Interviewer: What surface does the binder cover?

Designer: A patch of helices and adjoining loops on a helix-turn-helix protein from Desulfomicrobium. All structures and outcomes here are computed predictions, unchecked by experiment.

Interviewer: The target is: MLELTKTLRTDGLVVISAAIPADRVDAVARAIVDAVEANIPADEVFPESTPGRVLAGARGLRGMTQAALAAVIGVHKSHISGMERGARPIGKGMAKKLGEALDMNWKVFLG

The starting nanobody, numbered sequentially like the target, is: QVQLQESGGGLVQAGGSLRLSCAASGNFLSSTTIGWYRQAPGKEREFVAAITRSGGTGYADSVKGRFTISRDNAKNTVYLQMNSLKPEDTAVYYCASIRWTYWGQGTQVTVSS

Here is the predicted structure of the unmutated complex.
Amino acid sequence: MLELTKTLRTDGLVVISAAIPADRVDAVARAIVDAVEANIPADEVFPESTPGRVLAGARGLRGMTQAALAAVIGVHKSHISGMERGARPIGKGMAKKLGEALDMNWKVFLG
Amino acid sequence: QVQLQESGGGLVQAGGSLRLSCAASGNFLSSTTIGWYRQAPGKEREFVAAITRSGGTGYADSVKGRFTISRDNAKNTVYLQMNSLKPEDTAVYYCASIRWTYWGQGTQVTVSS
């Protein structure tokens, strides 16, 4: 008997509440986070969702500044800002560092 | 069930120090990036610090130079050393995976002037 309720916040976010079995909490929480952070449209692969926008969104959801993220992965802040604007490409090695730092699938950063 | 537990908060005078602990329990998946966050009454949660499993660290500007995050993998514990505390640091402090899937009760830090 899964019941979901939704409450709209003044900042435009929605709070979802459900009662779930205690032994399922981690699995359900991970599924929710994965769904929210997955940005692959169902049958859309066009560039409206650039790697830079994915990076800025993922960083913002975790409350990190560009400077804080840069320090975490050991680069200058300008590397983060450049990647977010699309002025600097995100290579595989950098994507893996970002994925570790942000705890997400690094392949989302590859165009 | 609860993967991360905060402790070490308390009342301290301005200029003082505290060390917060974030202990993992159970089969924590664990080699993940851990963050400290804080929330003062009536304010939104804000990022404080993070540490990756490879040891990279980053801080909010408001605490940089005063706070140090560290990890002891043998003890499955992350620490937040807070020095030169200010009344503005008064908040409930939470640790979570940086992905933030669950908030515990947190640990209260109160800095008196």

Where do they meet?

Designer: The binder's CDR1 and CDR2 loops meet target Glu100, Ala101 and Asp103, while its framework and CDR3 cover target Arg62 through Met64. Each candidate mutates the template, the best design so far.

Interviewer: In CDR2, Gly56 grazes target Val72, and Thr57 shares a backbone hydrogen bond with it. Is predicted binding gained or reduced with Gly56Lys/Thr57Phe?

Designer: Greatly reduced. No reliable pose emerges, perhaps because the larger side chains crowd that helix.

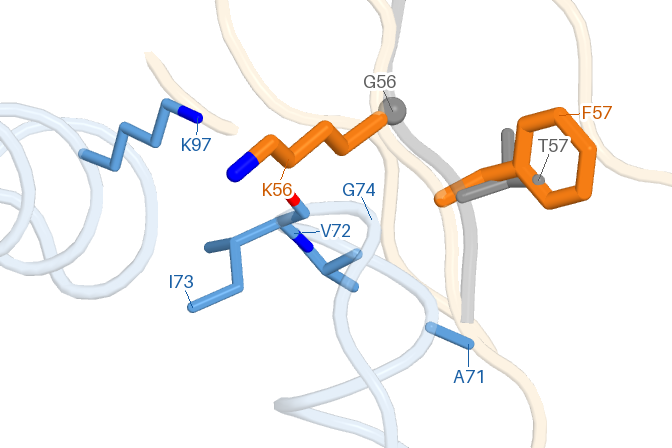
Gly56Lys/Thr57Phe overlaid on the template pose near target Val72, with old side chains gray, new ones orange and target residues blue. These views use one predicted model apiece and draw its polar contacts as dashes; the text goes by what most predictions agree on, which may be fewer bonds.

Interviewer: Leu29 in CDR1 has no stable contact, while Ile98 in CDR3 rests against target Arg62, Met64 and Leu102. Will the target be bound less tightly after Leu29Arg/Ile98Leu?

Designer: Yes, much less, the prediction says. Leu98 keeps only Arg62, adding a backbone hydrogen bond. The binder shifts, and its Arg99 loses a salt bridge to target Asp34. Either mutation could be responsible.

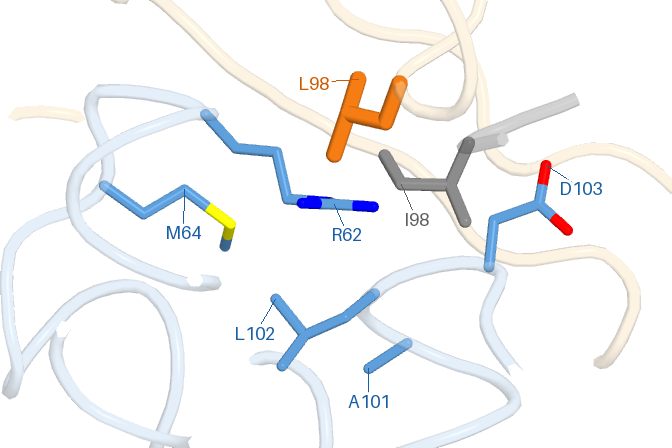
Ile98Leu beside target Arg62, Met64 and Leu102.

Interviewer: Thr52 in CDR2 lies against target Glu100 and Ala101. Arg99 in CDR3 forms salt bridges with target Asp34 and Glu37 but sits near positive Arg30 and Arg62. Up, down, or flat: predicted binding after Thr52Ser/Ile98Leu/Arg99Asn?

Designer: About flat, so the template stays. In a shifted pose, Ser52 and Asn99 hardly reach the target, and Leu98 touches only Arg62. Relief from charge repulsion may offset the lost contacts.

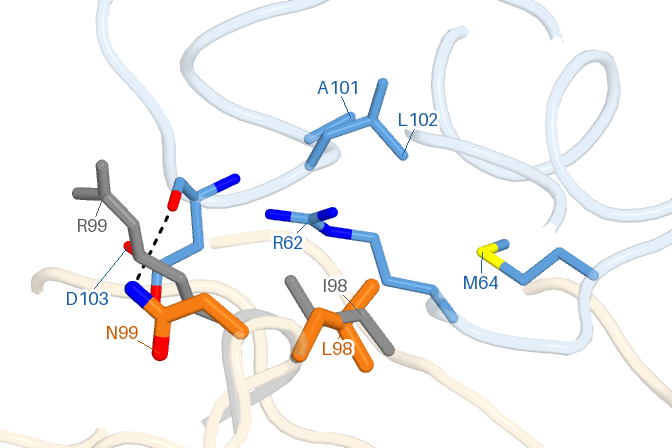
Ile98Leu and Arg99Asn near target Arg62 and Asp103, with the old binder overlaid on the new pose.

Interviewer: Does Thr52Ser/Arg99Asn, replacing those same two residues but keeping Ile98, reduce the binder's predicted affinity?

Designer: No, it raises it, and this becomes the template. The pose shifts, Asn99 hydrogen-bonds to the side chain and backbone of target Asp103, and Ile98 reaches Asp103 too. A neutral amide plausibly suits a spot flanked by both charges, though Ser52 may contribute. Comparison with the previous candidate favors isoleucine at 98 in this background.

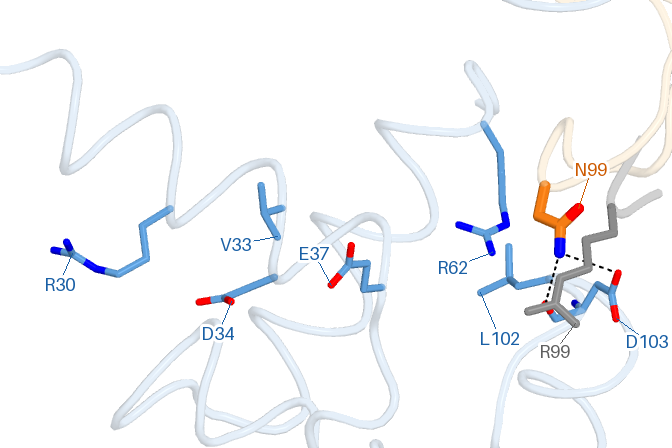
Arg99Asn among target Arg30, Asp34, Glu37, Arg62 and Asp103.

Interviewer: Ser31 in CDR1 has no lasting contact, and Ile98 now touches target Arg62, Met64, Leu102 and Asp103. Is predicted binding gained or reduced with Ser31Arg/Ile98Leu?

Designer: Reduced. Arg31 finds no partner and Leu98 retains just Arg62, so leucine's different branching may fit less snugly here.

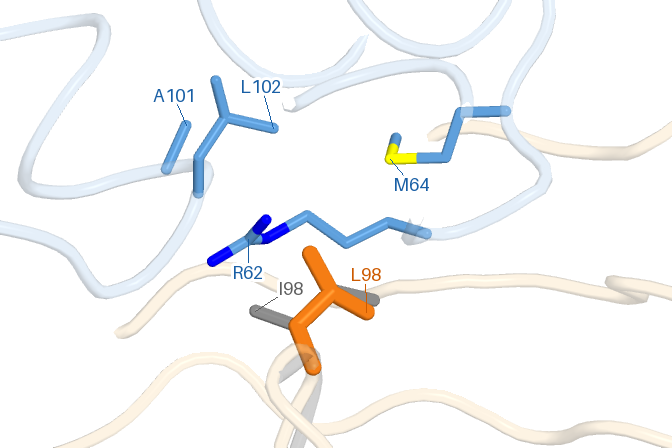
Ile98Leu near target Arg62, Met64 and Leu102, with the old binder overlaid on the new pose.

Interviewer: Thr32 in CDR1 hydrogen-bonds to target Asp103, and Gly58 in CDR2 skims target Ala68, Ala71 and Val72. Will the target be bound less tightly after Thr32Lys/Gly58Trp?

Designer: Yes, far less in the prediction, with no dependable pose. Lysine could in principle pair with aspartate, but tryptophan probably lacks room against the helix.

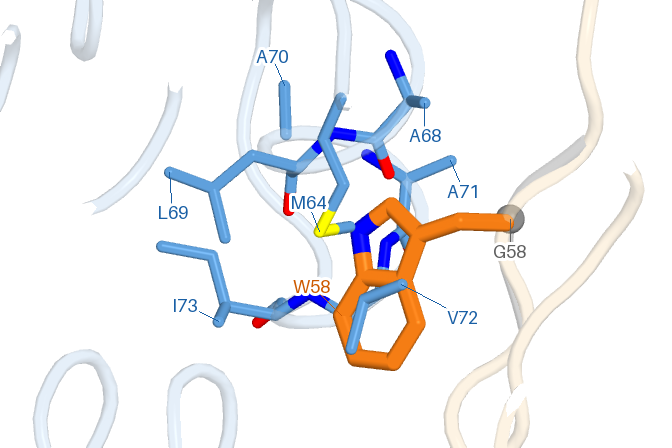
Gly58Trp overlaid on the template pose near target Ala68, Ala71 and Val72.

Interviewer: Arg53 in CDR2 forms a salt bridge with target Glu100, and Asn99 bonds to target Asp103. Up, down, or flat: predicted binding after Arg53Ile/Asn99Ser?

Designer: Down. Ile53 touches Glu100 without the charge pairing, Ser99 loses the bond to Asp103's backbone, and binder Thr32 lets go of Asp103 as the pose moves. The weakened polar network likely explains it.

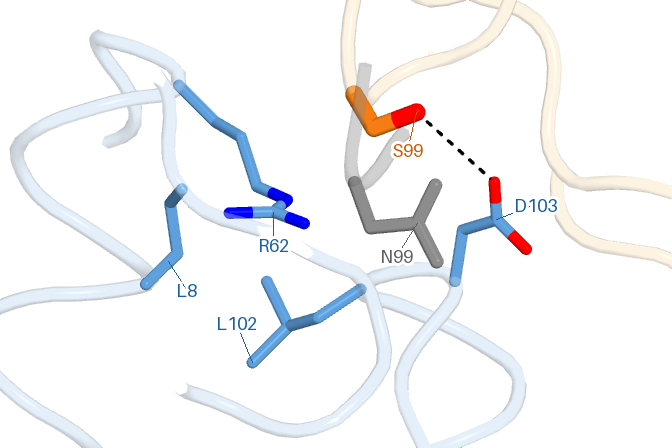
Asn99Ser beside target Arg62, Leu102 and Asp103.

Interviewer: In CDR2, Ala50 brushes target Met64 and Val72, Gly56 brushes Val72, and Arg53 pairs with Glu100. Does Ala50Phe/Arg53Asn/Gly56Tyr reduce predicted affinity?

Designer: Yes, sharply, and no convincing pose remains. Added rings in tight quarters and a removed charge are both plausible causes.

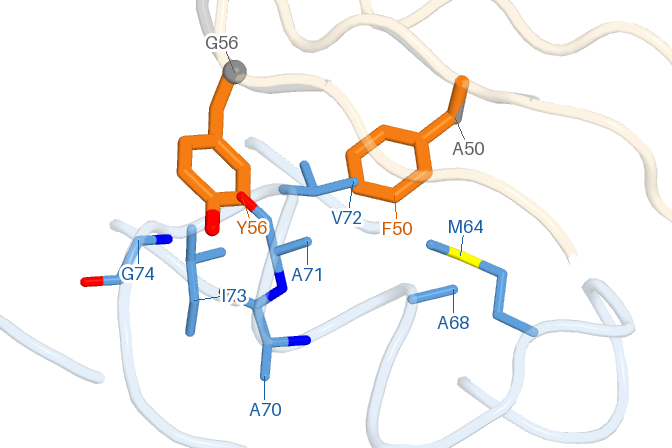
Ala50Phe and Gly56Tyr overlaid on the template pose near target Met64 and Val72.

Interviewer: Ser54 in CDR2 hydrogen-bonds to target Glu100, and Thr57 now only grazes target Ala71 and Val72. Is predicted binding gained or reduced with Ser54Glu/Thr57Arg?

Designer: Much reduced, with the pose uncertain. Glu54 would put one acid against another, and Arg57 may be too bulky.

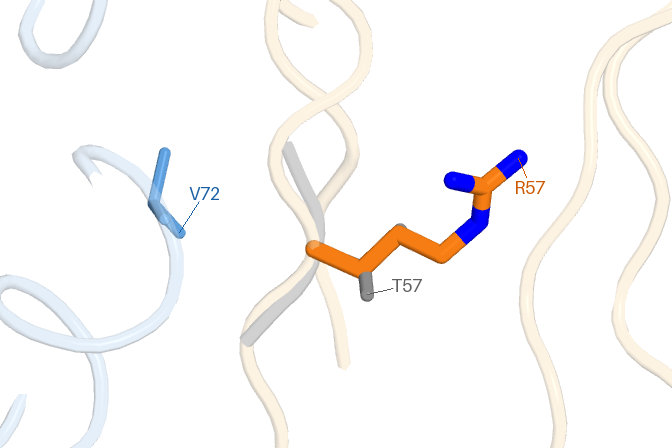
Thr57Arg overlaid on the template pose beside target Val72.

Interviewer: Thr33 in CDR1 bonds to the backbone of target Glu100 and Ala101, and Gly56 sits by target Val72. Will the target be bound less tightly after Thr33Tyr/Gly56Phe?

Designer: Yes, much less, as modelled, and the complex has no trustworthy pose. Tyrosine probably cannot place its hydroxyl where threonine does, though Phe56 is also suspect.

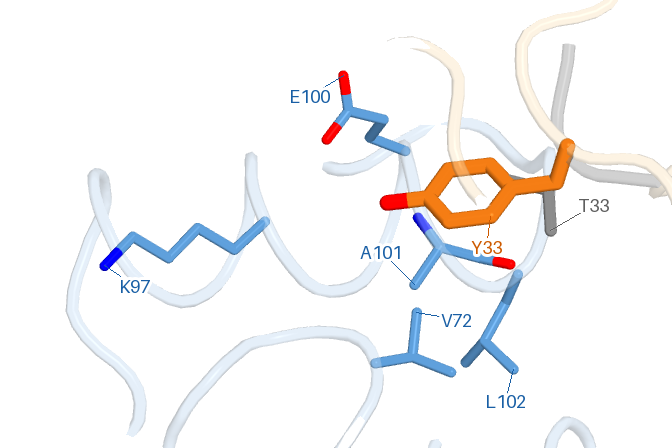
Thr33Tyr overlaid on the template pose near target Glu100 and Ala101.

Interviewer: Ser52 lightly touches target Val72 and Glu100, while Asn99 holds target Asp103. Up, down, or flat: predicted binding after Ser52Asn/Asn99Leu?

Designer: Far down, without a credible pose. Leucine's side chain cannot hydrogen-bond to Asp103, and Asn52 may crowd its neighbors.

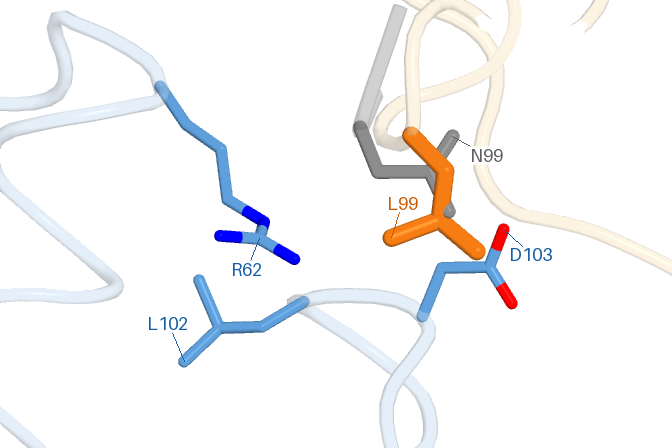
Asn99Leu overlaid on the template pose near target Arg62 and Asp103.

Interviewer: Phe28 in CDR1 makes no regular contact, Thr32 bonds to target Asp103, and Ile98 spans target Arg62, Met64, Leu102 and Asp103. Does Phe28Ile/Thr32His/Ile98Leu reduce predicted affinity?

Designer: No, it raises it, giving a new template. Ile28 stays clear, while His32 both bonds to Asp103 and lies against it. In the shifted pose, Leu98's backbone bonds to Arg62 and Asp103, and Asn99 holds Asp103 through its own backbone instead of its side chain. Leucine's value seems to depend on its surroundings, and no single mutation can take the credit.

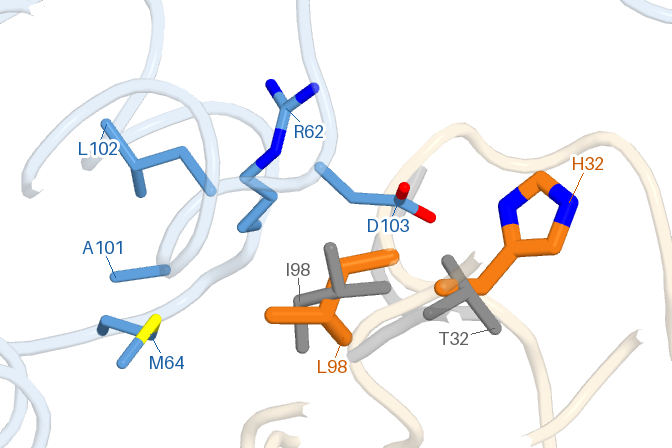
Thr32His and Ile98Leu near target Arg62 and Asp103, with the old binder overlaid on the new pose.

Interviewer: His32 holds target Asp103, and binder Thr101 in CDR3 touches target Asp26. Is predicted binding gained or reduced with His32Asn/Thr101Leu?

Designer: Reduced. Asn32 scarcely reaches Asp103, and Asn99 loses its backbone bond there. Leu101 finds target Ala29 and Val33, apparently too little compensation.

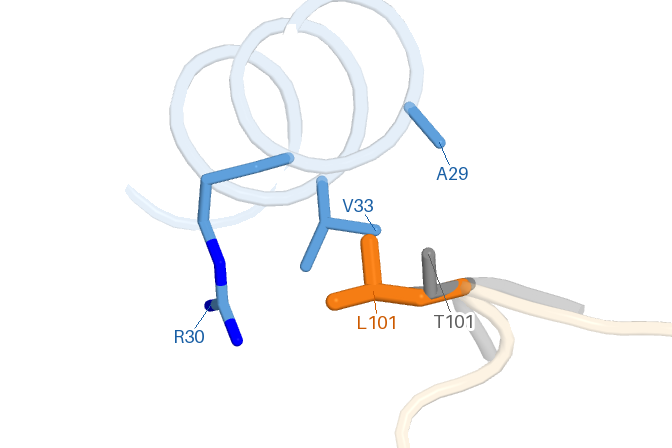
Thr101Leu near target Ala29 and Val33, with the old binder overlaid on the new pose.

Interviewer: Arg53 now simply rests on target Glu100, and binder Trp100 in CDR3 on target Leu61. Will the target be bound less tightly after Arg53Lys/Trp100Gly?

Designer: No, more tightly by prediction, and the template takes both mutations. Lys53 still touches Glu100, Gly100 has no stable contact, and Thr33 loses its bond to target Ala101. The contacts don't explain the gain.

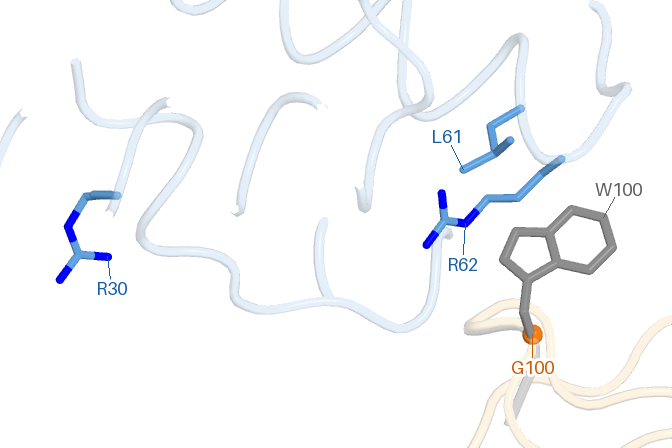
Trp100Gly near target Arg30, Leu61 and Arg62.

Interviewer: Gly56 grazes target Val72, and Ser97 in CDR3 grazes target Asp103. Up, down, or flat: predicted binding after Gly56Arg/Ser97Pro?

Designer: Steeply down. Arg56 lies along target Val72, Ile73 and Gly74, but the pose shifts, Ser54 loses both bonds to target Glu100, and Asn99 its backbone bond to Asp103. A side chain at 56 may displace CDR2, while proline could distort CDR3.

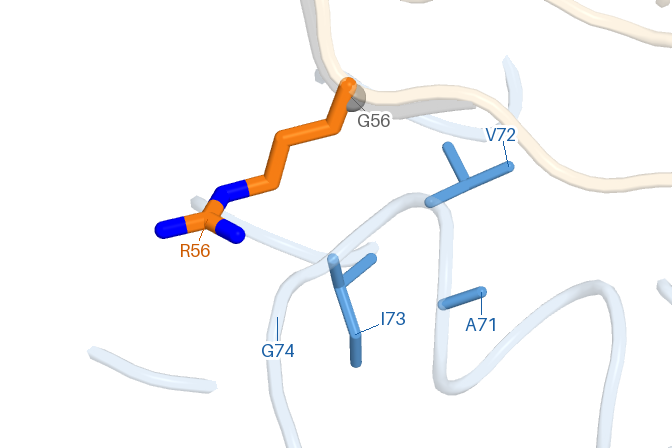
Gly56Arg beside target Val72, Ile73 and Gly74, with the old binder overlaid on the new pose.

Interviewer: With His32 bonded to target Asp103 and Gly56 next to target Val72, does His32Tyr/Gly56Asp reduce predicted affinity?

Designer: Yes, greatly. Tyr32 touches Asp103 without bonding, and Asp56 presses on Val72. Binder Thr33 and Leu98 gain contacts, but Ser54 again loses Glu100. Every Gly56 replacement fares badly, suggesting the loop needs glycine, although each comes with other mutations.

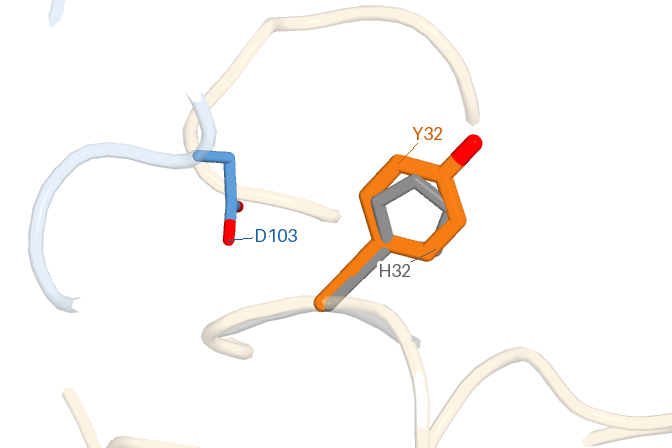
His32Tyr beside target Asp103, with the old binder overlaid on the new pose.

Interviewer: Which design is best overall?

Designer: The one carrying Phe28Ile/Thr32His/Thr52Ser/Arg53Lys/Ile98Leu/Arg99Asn/Trp100Gly. It is predicted to bind far better than the start, with a confidently modelled interface.

Its sequence is: QVQLQESGGGLVQAGGSLRLSCAASGNILSSHTIGWYRQAPGKEREFVAAISKSGGTGYADSVKGRFTISRDNAKNTVYLQMNSLKPEDTAVYYCASLNGTYWGQGTQVTVSS

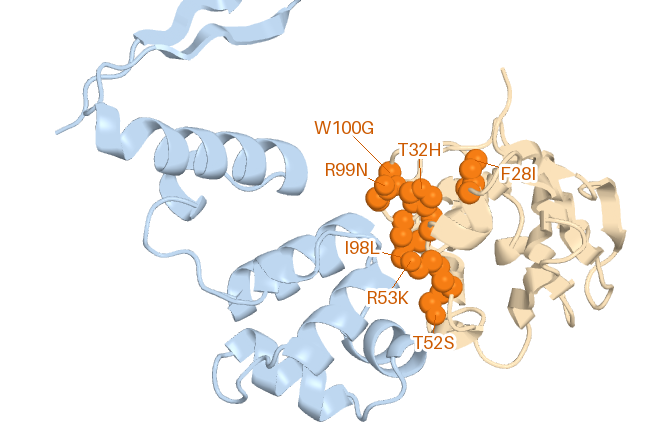
The final complex, with the target pale blue, the binder pale orange and side chains differing from the start as orange spheres.

Interviewer: So what does this target want from a binder?

Designer: The predictions favor hydrogen bonds around two acidic target residues. Asp103 takes them from binder His32 and the backbones of Leu98 and Asn99. Glu100 takes them from the small hydroxyl-bearing Thr33 and Ser54, with a positive side chain at 53 alongside. Framework Tyr37 and Phe47 supply aromatic cover over target Arg62 through Met64, and binder position 98 suits a branched hydrophobic residue, the choice depending on its neighbors.

With the caution that mutations come in groups, the predictions argue against replacing Gly56, adding bulk at binder positions 33, 50, 57 or 58, or putting an acid at 54 or leucine at 99. Extra contact at the edge does not appear to repay lost hydrogen bonds to target Glu100 and Asp103.